Minibinder variants against a mycobacterial nuclear transport factor 2 family protein

A tyrosine stands out in this site, offering both an aromatic face and a hydroxyl from a strand beside a long helix. It belongs to the target, a nuclear transport factor 2 family protein from Mycobacterium, paired here with a 64-residue minibinder. No experiment stands behind the structures or binding outcomes below; all are predictions.

Target sequence: MIRPSFGDALRELLFCTHRTVDDVMDAFFDQAYQHRDNGKSYTRDEFAVLAATARSDIAHGDVYTLEEFRFWNRYAARLVVEVTKTGGSAHHVEVHVIGQYSIDGRFLRLSQARMSVPSVEFVVGDKLRAQPVA

Starting binder sequence: SRKAKMDRFIALAEELGRRKRAGDDDEEKLLRIKEEIADLLEKVGLDDDDYGMFTLFSRESFFL

Co-folded model of the target and the binder:
């Protein structure tokens, strides 16, 4: 993938049952990928392992990209992950991410901050009101 | 090695997902797979707080 959206990468990683985690990682993330989450650093393999664990526990969900910016090899996005655990209710996680692509256009490193939010509509607020479905 | 444990971890997690999607209702077998996943995660240095990185689901909820 050349300069993909992180929202697309997360959607594939967490919700696509037709691709293995390893195939998604290879498509979207550089072999030297490094991930930070709320100040904690994860290697590419740790990130993949945690994604596989999350995927095994998810019934369904989607990702909504609210803002996204690219400049040269730099990347920034704000998104909401809606995820439902098997037998559970939906949870919404707002994610802010910044980082960069590798020379071949895959994600090389990302630093994210995330928080639980009540719903997609609440997250986007009155001013933006992004709609998850038509 | 650590890499070998990570590769086995991913294979087990994908097997769990495949069984759940196929409607496998052998709850004892599924629980054993979940327990092995949790043991491997601990052995590679990831802990209870890391379970929720993507979803906020706790380790406890993983076993429910």
């Amino acid at each position: 993938m050349i300069r993909p959206s992180f929202g697309d990468a997360l959607r594939e990683l967490l919700f696509c049952t037709h691709r293995t985690v390893d195939d998604v990682m290879d498509a979207f993330f550089d072999q030297a990928y490094q991930h930070r989450d709320n100040g904690k650093s994860y290697t590419r393999d740790e990130f993949a392992v945690l994604a596989a664990t999350a995927r095994s526990d998810i019934a369904h969900g989607d990702v909504y990209t609210l803002e996204e910016f690219r400049f040269w090899n730099r990347y920034a996005a704000r998104l909401v992950v809606e995820v439902t655990k098997t037998g559970g209710s939906a949870h919404h996680v707002e994610v802010h991410v910044i980082g960069q692509y590798s020379i071949d256009g895959r994600f090389l490193r990302l630093s994210q901050a995330r928080m639980s939010v009540p719903s997609v509509e609440f997250v986007v607020g009155d001013k933006l009101r992004a709609q998850p479905v038509a | 090695s650590r890499k070998a444990k990570m590769d086995r971890f991913i294979a087990l997690a994908e097997e769990l997902g495949r069984r759940k999607r196929a409607g496998d209702d052998d709850e004892e077998k599924l629980l054993r797979i979940k327990e092995e996943i949790a043991d491997l995660l601990e052995k590679v240095g990831l802990d209870d707080d890391d379970y929720g990185m993507f979803t906020l689901f706790s380790r406890e909820s993983f076993f429910l």

At the start, binder helix 1 lies along the target helix running from Asp45 to Asp57. The binder stretch from Asp50 to Phe57 reaches across to the target's strands and sets Phe54 among hydrophobic side chains. Each round makes one change to the reference, meaning the best design so far.

Round 1 is E14H, in binder helix 1, where Glu14 rests against target Thr20 and hydrogen-bonds to the backbone of target Val21. Relative to the reference, E14H is predicted to make the design a far poorer binder, and it is dropped. The variant cannot be placed reliably on the target, so its contacts are unknown. Histidine may be unable to reproduce the carboxylate's hydrogen bond.

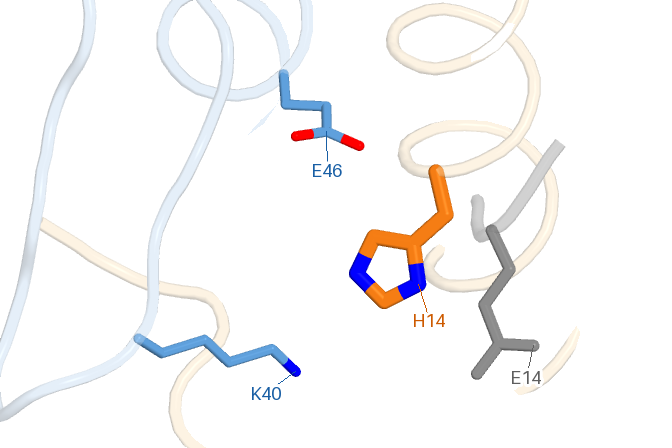
E14H near target Lys40 and Glu46, with the old binder laid onto the new pose, the old side chain gray, the new one orange and target residues blue. Each close-up shows one of several predicted models, with close polar atoms joined by dashes; the text follows the consensus of the predictions, so the two can differ.

Round 2 is L46F, in the binder loop before helix 3. Leu46 sits against target Tyr42, Glu46 and Leu50. Against the reference, the variant loses heavily on predicted affinity and is set aside. No dependable binding arrangement emerges. Phenylalanine is also hydrophobic, so the likely problem is the size or shape of its ring.

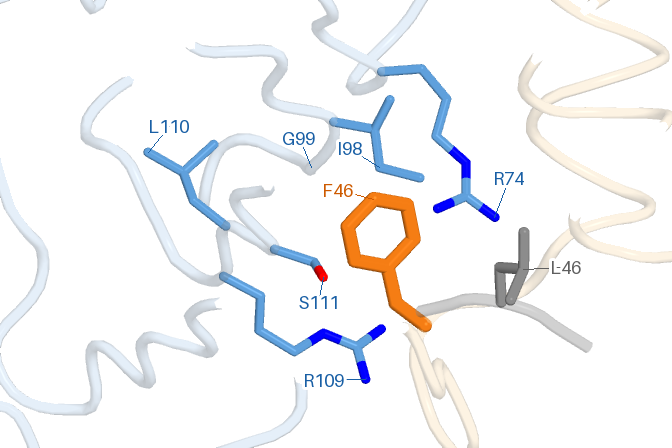
L46F, with the old binder laid onto the new pose and target Arg74, Ile98, Arg109 and Leu110 among the residues drawn.

Round 3 is L64N, at the binder's C-terminus, where the leucine makes no lasting contact with the target. According to the prediction, the variant binds about as well as the reference, which stays. Asn64 only grazes target Lys85, suggesting that this position contributes little.

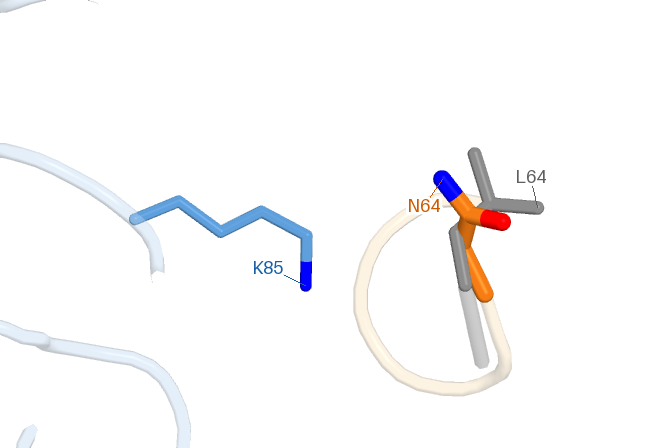
L64N beside target Lys85.

Round 4 is L46K, again replacing the binder leucine that meets target Tyr42, Glu46 and Leu50. The variant is a weaker predicted binder than the reference, so Leu46 stays. The binder sits differently, and Lys46 finds no steady partner. A salt bridge to target Glu46 might seem available, but the spot appears to favor compact hydrophobic packing.

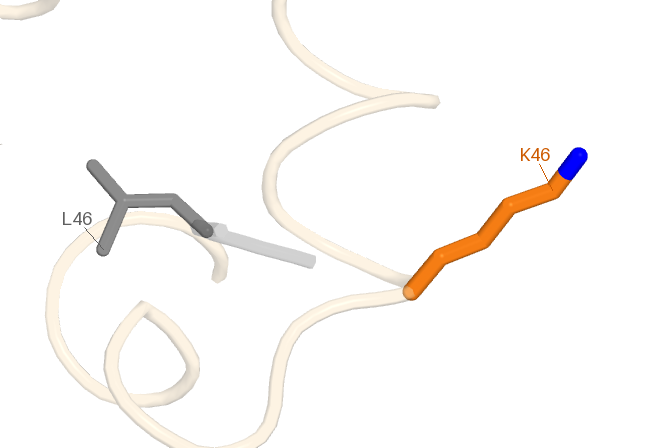
L46K, with the old binder laid onto the new pose and no target residue close enough to draw.

Round 5 is L41Y, in binder helix 2, where Leu41 only brushes target Leu50 and Thr53. Relative to the reference, L41Y makes a far better predicted binder, and the variant becomes the reference. Tyr41 packs against target Leu50. Binder Lys3 and Leu46 gain contacts with target Asp45 and Val49 respectively, and binder Tyr51 hydrogen-bonds to target Asp57. Some contacts go, including binder Lys20's salt bridge to that aspartate. The longer side chain plausibly fills a gap and helps seat the binder on the target helix.

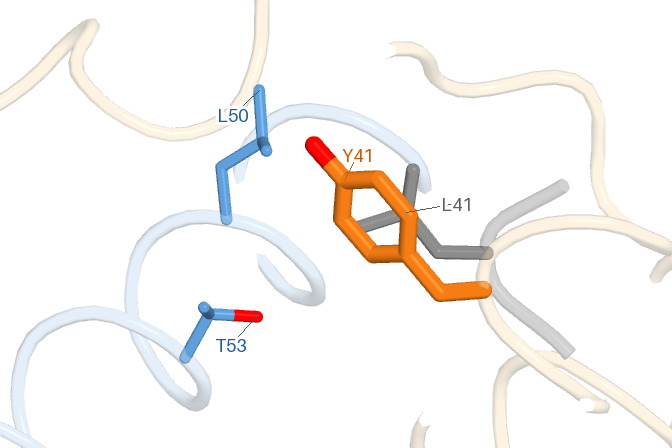
L41Y with target Leu50 and Thr53.

Round 6 is D48L, in binder helix 3, where Asp48 has no steady target partner. Against the reference, the variant loses on predicted affinity and is not kept. Leu48 lies against target Thr53, and binder Lys20 regains its salt bridge to target Asp57. However, binder Phe9 loses target Thr53, binder Tyr41 loses target Leu50, and binder Asp50 loses its hydrogen bond to target Tyr42. In this background the leucine may displace more useful contacts than it adds.

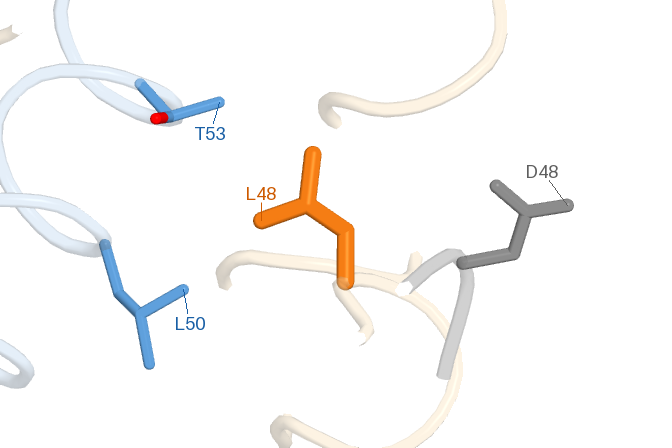
D48L with target Leu50 and Thr53.

Round 7 is K3A, near the start of binder helix 1. Lys3 lies against target Asp45 and forms a salt bridge with it. According to the prediction, the variant binds far worse than the reference, so Lys3 stays. Ala3 does not reach the target. Losing the charge pair is the likely cost, and a new salt bridge between binder Asp47 and target Lys40 evidently does not repay it.

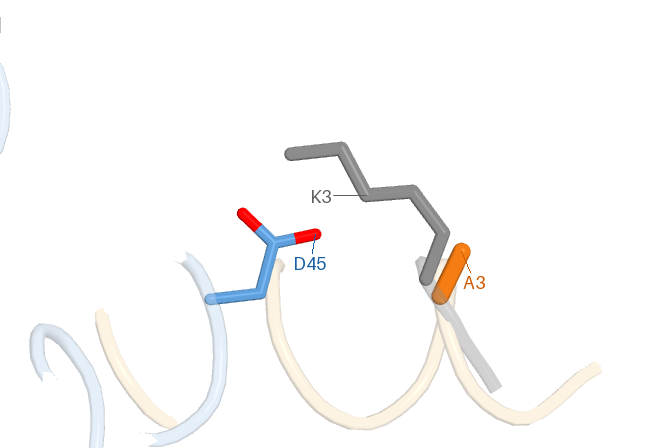
K3A beside target Asp45.

Round 8 is L56G, in the binder loop after helix 3, where Leu56 contacts Val93 and Ser116 on the target's strands. The variant is a stronger predicted binder than the reference and replaces it. Gly56 makes no lasting target contact, while binder Asp47 gains a salt bridge to target Lys40. The local contacts do not explain the gain; glycine may let the loop relax.

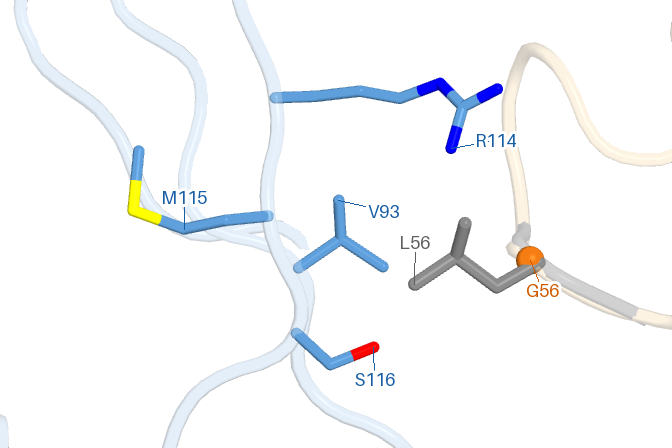
L56G with target Val93, Arg114, Met115 and Ser116.

Round 9 is D50P, in binder helix 3. Asp50 forms a salt bridge with target Lys40, hydrogen-bonds to target Tyr42, and rests against that tyrosine and target Leu50. Relative to the reference, D50P makes a far poorer predicted binder and is dropped. Pro50 keeps only the Leu50 contact. Its side chain can supply neither polar interaction and may also distort the short helix, two effects this round cannot separate.

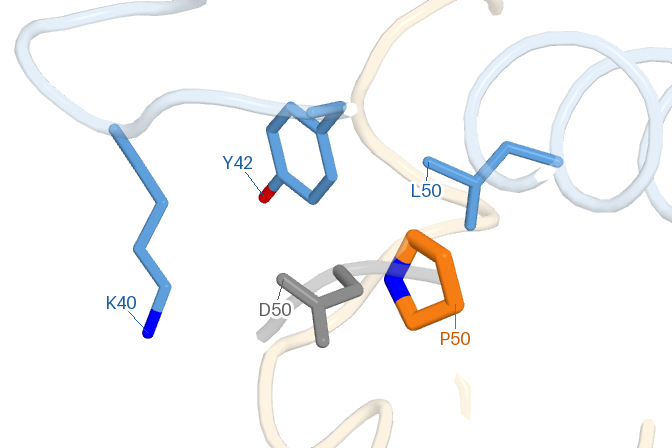
D50P with target Lys40, Tyr42 and Leu50.

Round 10 is D48L, now on the reference carrying L41Y and L56G. Binder Asp48 still has no steady target partner. Against the reference, the variant wins on predicted affinity and is carried forward. Leu48 only skims target Thr53. Binder Leu16, Lys20 and Tyr41 gain contacts with target Ser56, Asp57 and Val49 respectively, while some packing on target Glu46 and Leu50 is lost. Only L56G distinguishes this variant from that of round 6, so the glycine may give the binder freedom to accommodate Leu48. The value of a change can depend on its background.

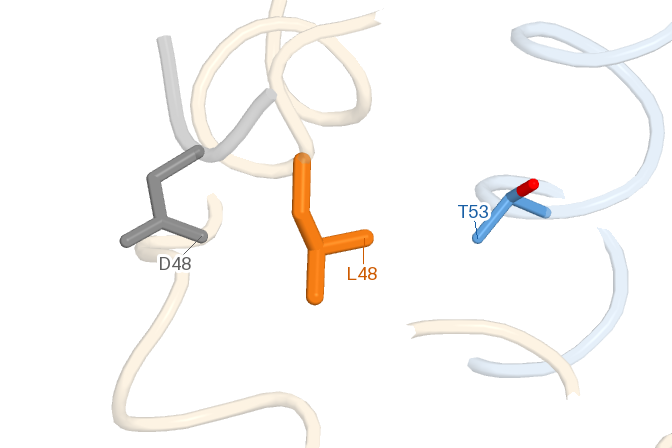
D48L beside target Thr53.

Round 11 is E14M, replacing the binder glutamate that hydrogen-bonds to the backbone of target Val21. According to the prediction, the variant binds worse than the reference, so Glu14 stays. Met14 lies against target Thr20 but makes no hydrogen bond. Together with E14H, this suggests that the position needs the carboxylate and that filling the space is not enough.

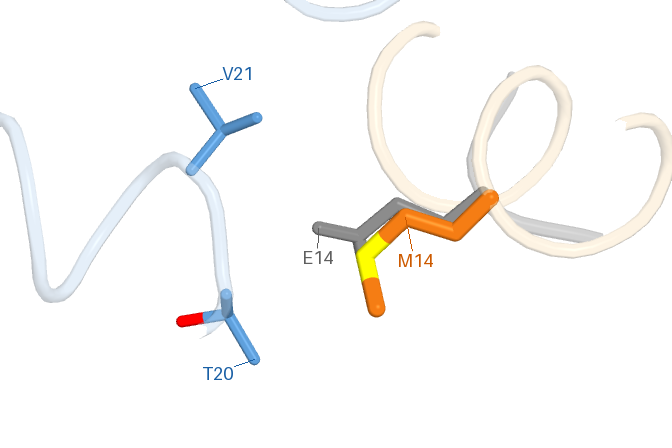
E14M with target Thr20 and Val21.

Round 12 is G52A, at the end of binder helix 3, where Gly52 has only a glancing contact with target Arg114. The variant is a much weaker predicted binder than the reference and is discarded. Ala52 touches Arg114 just as lightly, but its neighbors shift. Binder Tyr51, Met53 and Phe54 lose target Ala54, Leu50 and Phe6 respectively, while binder Phe54 and Thr55 move onto target Ala54. Glycine probably permits a backbone shape that positions the following loop.

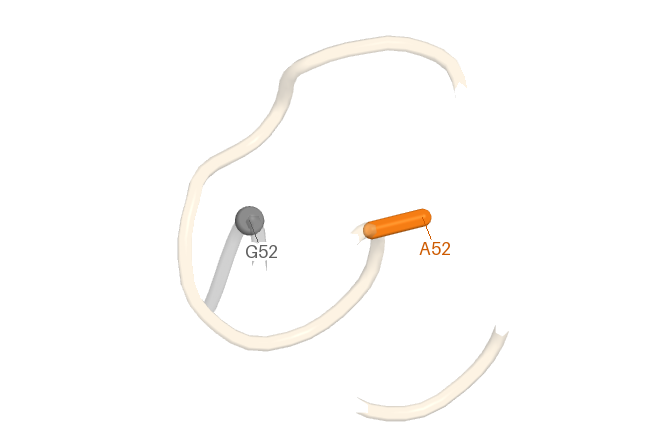
G52A, with no target residue close enough to draw.

Round 13 is K3R. In the present reference, binder Lys3 only just reaches target Asp45. Relative to the reference, K3R makes a roughly equivalent predicted binder, and Lys3 is retained. Arg3 forms a salt bridge with target Asp45. Set beside K3A, this suggests that either long, positively charged side chain serves here.

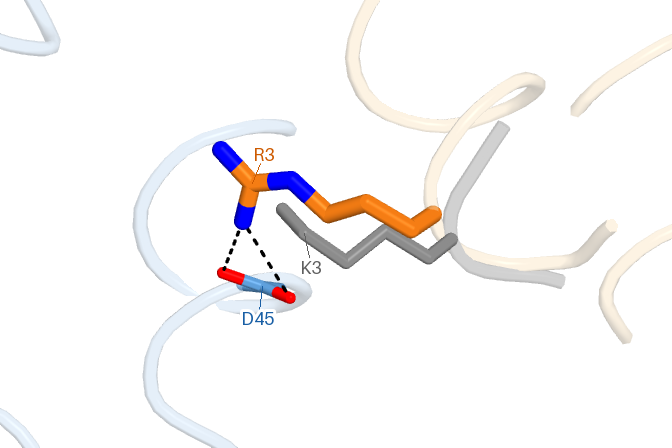
K3R beside target Asp45.

Round 14 is R21L, toward the end of binder helix 1, where Arg21 lies against Thr17 in a target loop. Against the reference, the variant loses by a wide margin on predicted affinity and is dropped. Leu21 has no steady target contact. Farther away, binder Met53 loses its packing on target Arg114, and binder Phe54 trades target Phe6 for Ala51. Arginine's reach may steady this end of the helix, though the local contact hardly explains so large a drop.

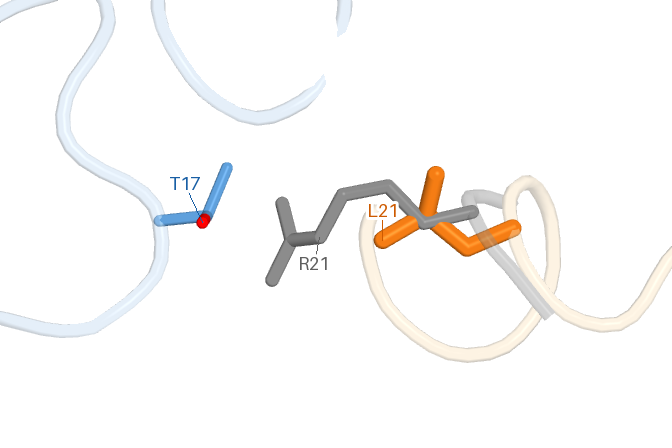
R21L beside target Thr17.

Round 15 is F9A, in binder helix 1, where Phe9 rests on target Val49. According to the prediction, the variant binds better than the reference and takes its place. Ala9 scarcely reaches Val49, but binder Tyr41 now hydrogen-bonds to that residue's backbone. Binder Met6 and Asp50 regain target Glu46 and Leu50 respectively, while binder Met53 loses Leu50. Removing the ring may give Tyr41 room to settle against the target helix.

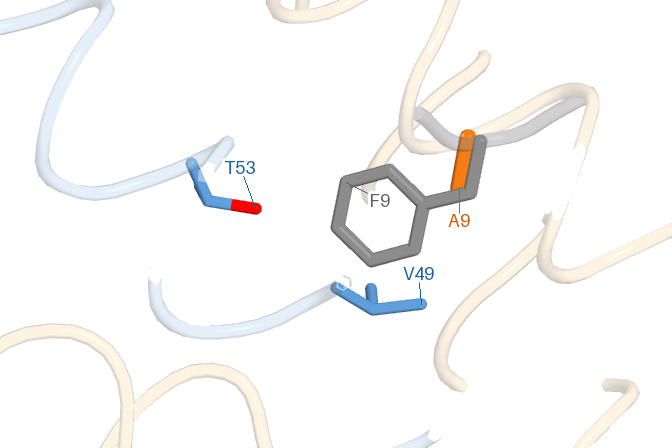
F9A with target Val49 and Thr53.

Round 16 is F57Y, in the binder loop after helix 3. Phe57 nestles among target Asp57, Ile58, Val83, Lys85 and His91. The variant is about level with the reference in predicted binding, so Phe57 stays. Tyr57 keeps most of this packing and hydrogen-bonds to the backbone of target Lys85. It loses Ile58, however, and binder Ser61 no longer packs against Lys85, so gains and losses may cancel.

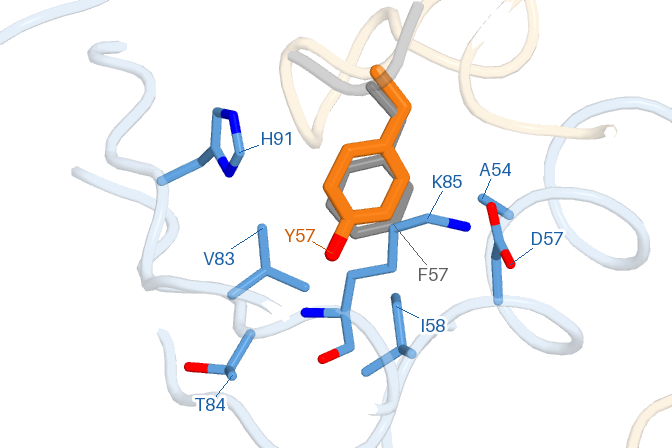
F57Y among target residues including Asp57, Ile58, Val83, Lys85 and His91.

Round 17 is T55S, in the same binder loop, where Thr55 contacts target Ile58 and Val83. Relative to the reference, T55S leaves predicted binding about the same and is not adopted. Ser55 keeps Val83 and loses Ile58, so the threonine's methyl group appears to add little.

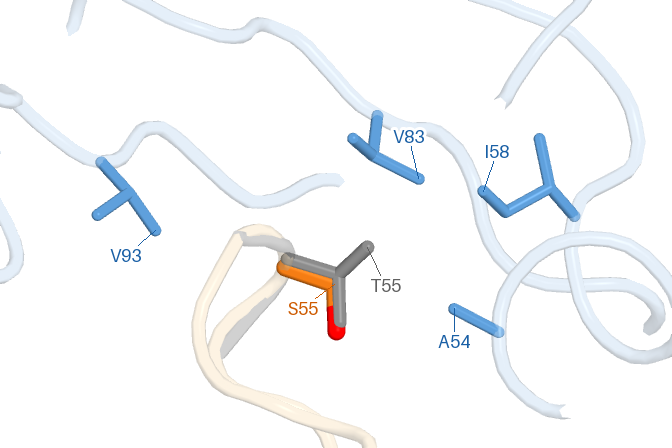
T55S with target Ala54, Ile58, Val83 and Val93.

Round 18 is F54I. Binder Phe54 projects from that loop into a pocket lined by target Phe6, Leu10, Phe47 and Gln112. Against the reference, the variant roughly ties on predicted affinity, and Phe54 stays. Ile54 contacts target Leu10, Phe47 and Val81, while binder Met53 gains target His35, Phe47 and Leu50. The pocket seems to accept a smaller aliphatic side chain, perhaps because the methionine compensates.

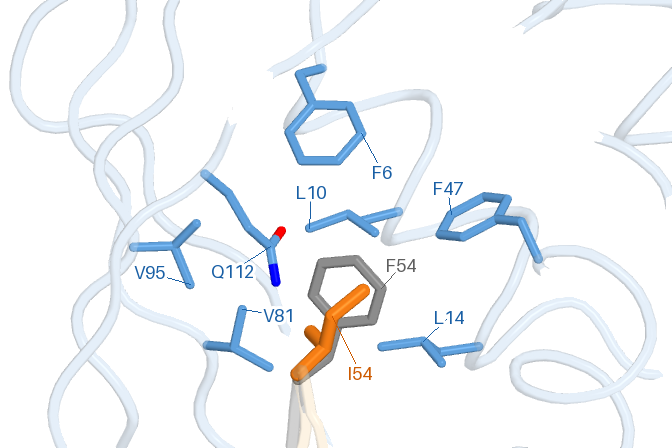
F54I with target Phe6, Leu10, Leu14, Phe47, Val81, Val95 and Gln112.

Round 19 is Y51F, in binder helix 3. Tyr51 lies across target Thr53, Ala54 and Asp57 and hydrogen-bonds to the aspartate. According to the prediction, the variant binds much as the reference does, and Tyr51 is retained. Phe51 keeps the packing without the hydrogen bond, suggesting that the ring matters more than the hydroxyl.

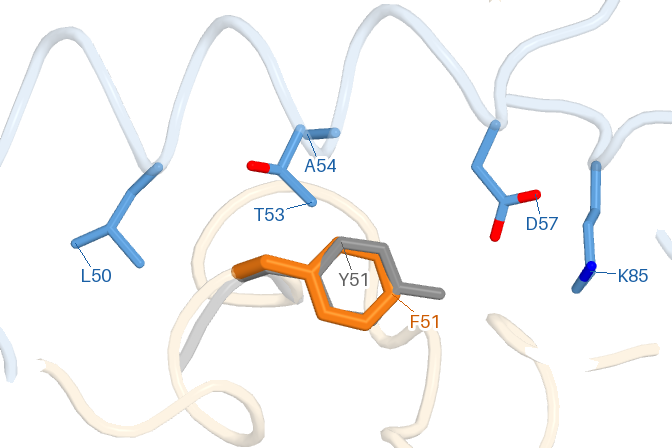
Y51F with target Leu50, Thr53, Ala54, Asp57 and Lys85.

The best design overall is the reference from round 15, carrying F9A, L41Y, D48L and L56G. It is predicted to bind far better than the start, and its interface is modelled with confidence.

Final binder sequence: SRKAKMDRAIALAEELGRRKRAGDDDEEKLLRIKEEIADLYEKVGLDLDDYGMFTGFSRESFFL

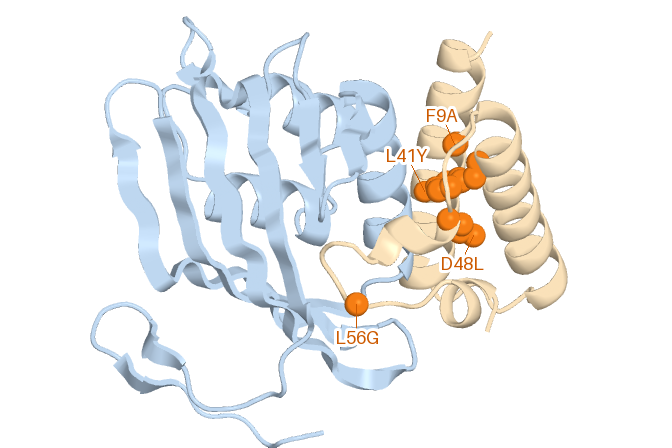
The whole final complex, with the target pale blue, the binder pale orange and the side chains that differ from the start as orange spheres.

The predictions favor a binder that covers the target's long helix closely. Binder Met6, Ile10 and Ala13 line it, and a tyrosine at binder position 41 packs on target Val49, Leu50 and Thr53, hydrogen-bonding to the Val49 backbone and to Thr53. With that tyrosine present, alanine is favored over phenylalanine at binder position 9. Position 46 prefers leucine to phenylalanine or lysine.

Around this packing, the predictions favor keeping the binder's charged residues: lysine or arginine at position 3 for target Asp45, Glu14 for the backbone of target Val21, Arg21 for target Thr17, and Asp50 for target Lys40 and Tyr42. Other binder positions are more tolerant, with phenylalanine or tyrosine at 51 and 57, phenylalanine or isoleucine at 54, and threonine or serine at 55.

Glycine is favored at binder positions 52 and 56, probably for the backbone shapes it allows, and leucine at 48 is favored only with Gly56 in place. On these predictions, the changes to avoid are those that strip out the charged anchors, put a ring or a charge at binder position 46, or add even a methyl group at position 52.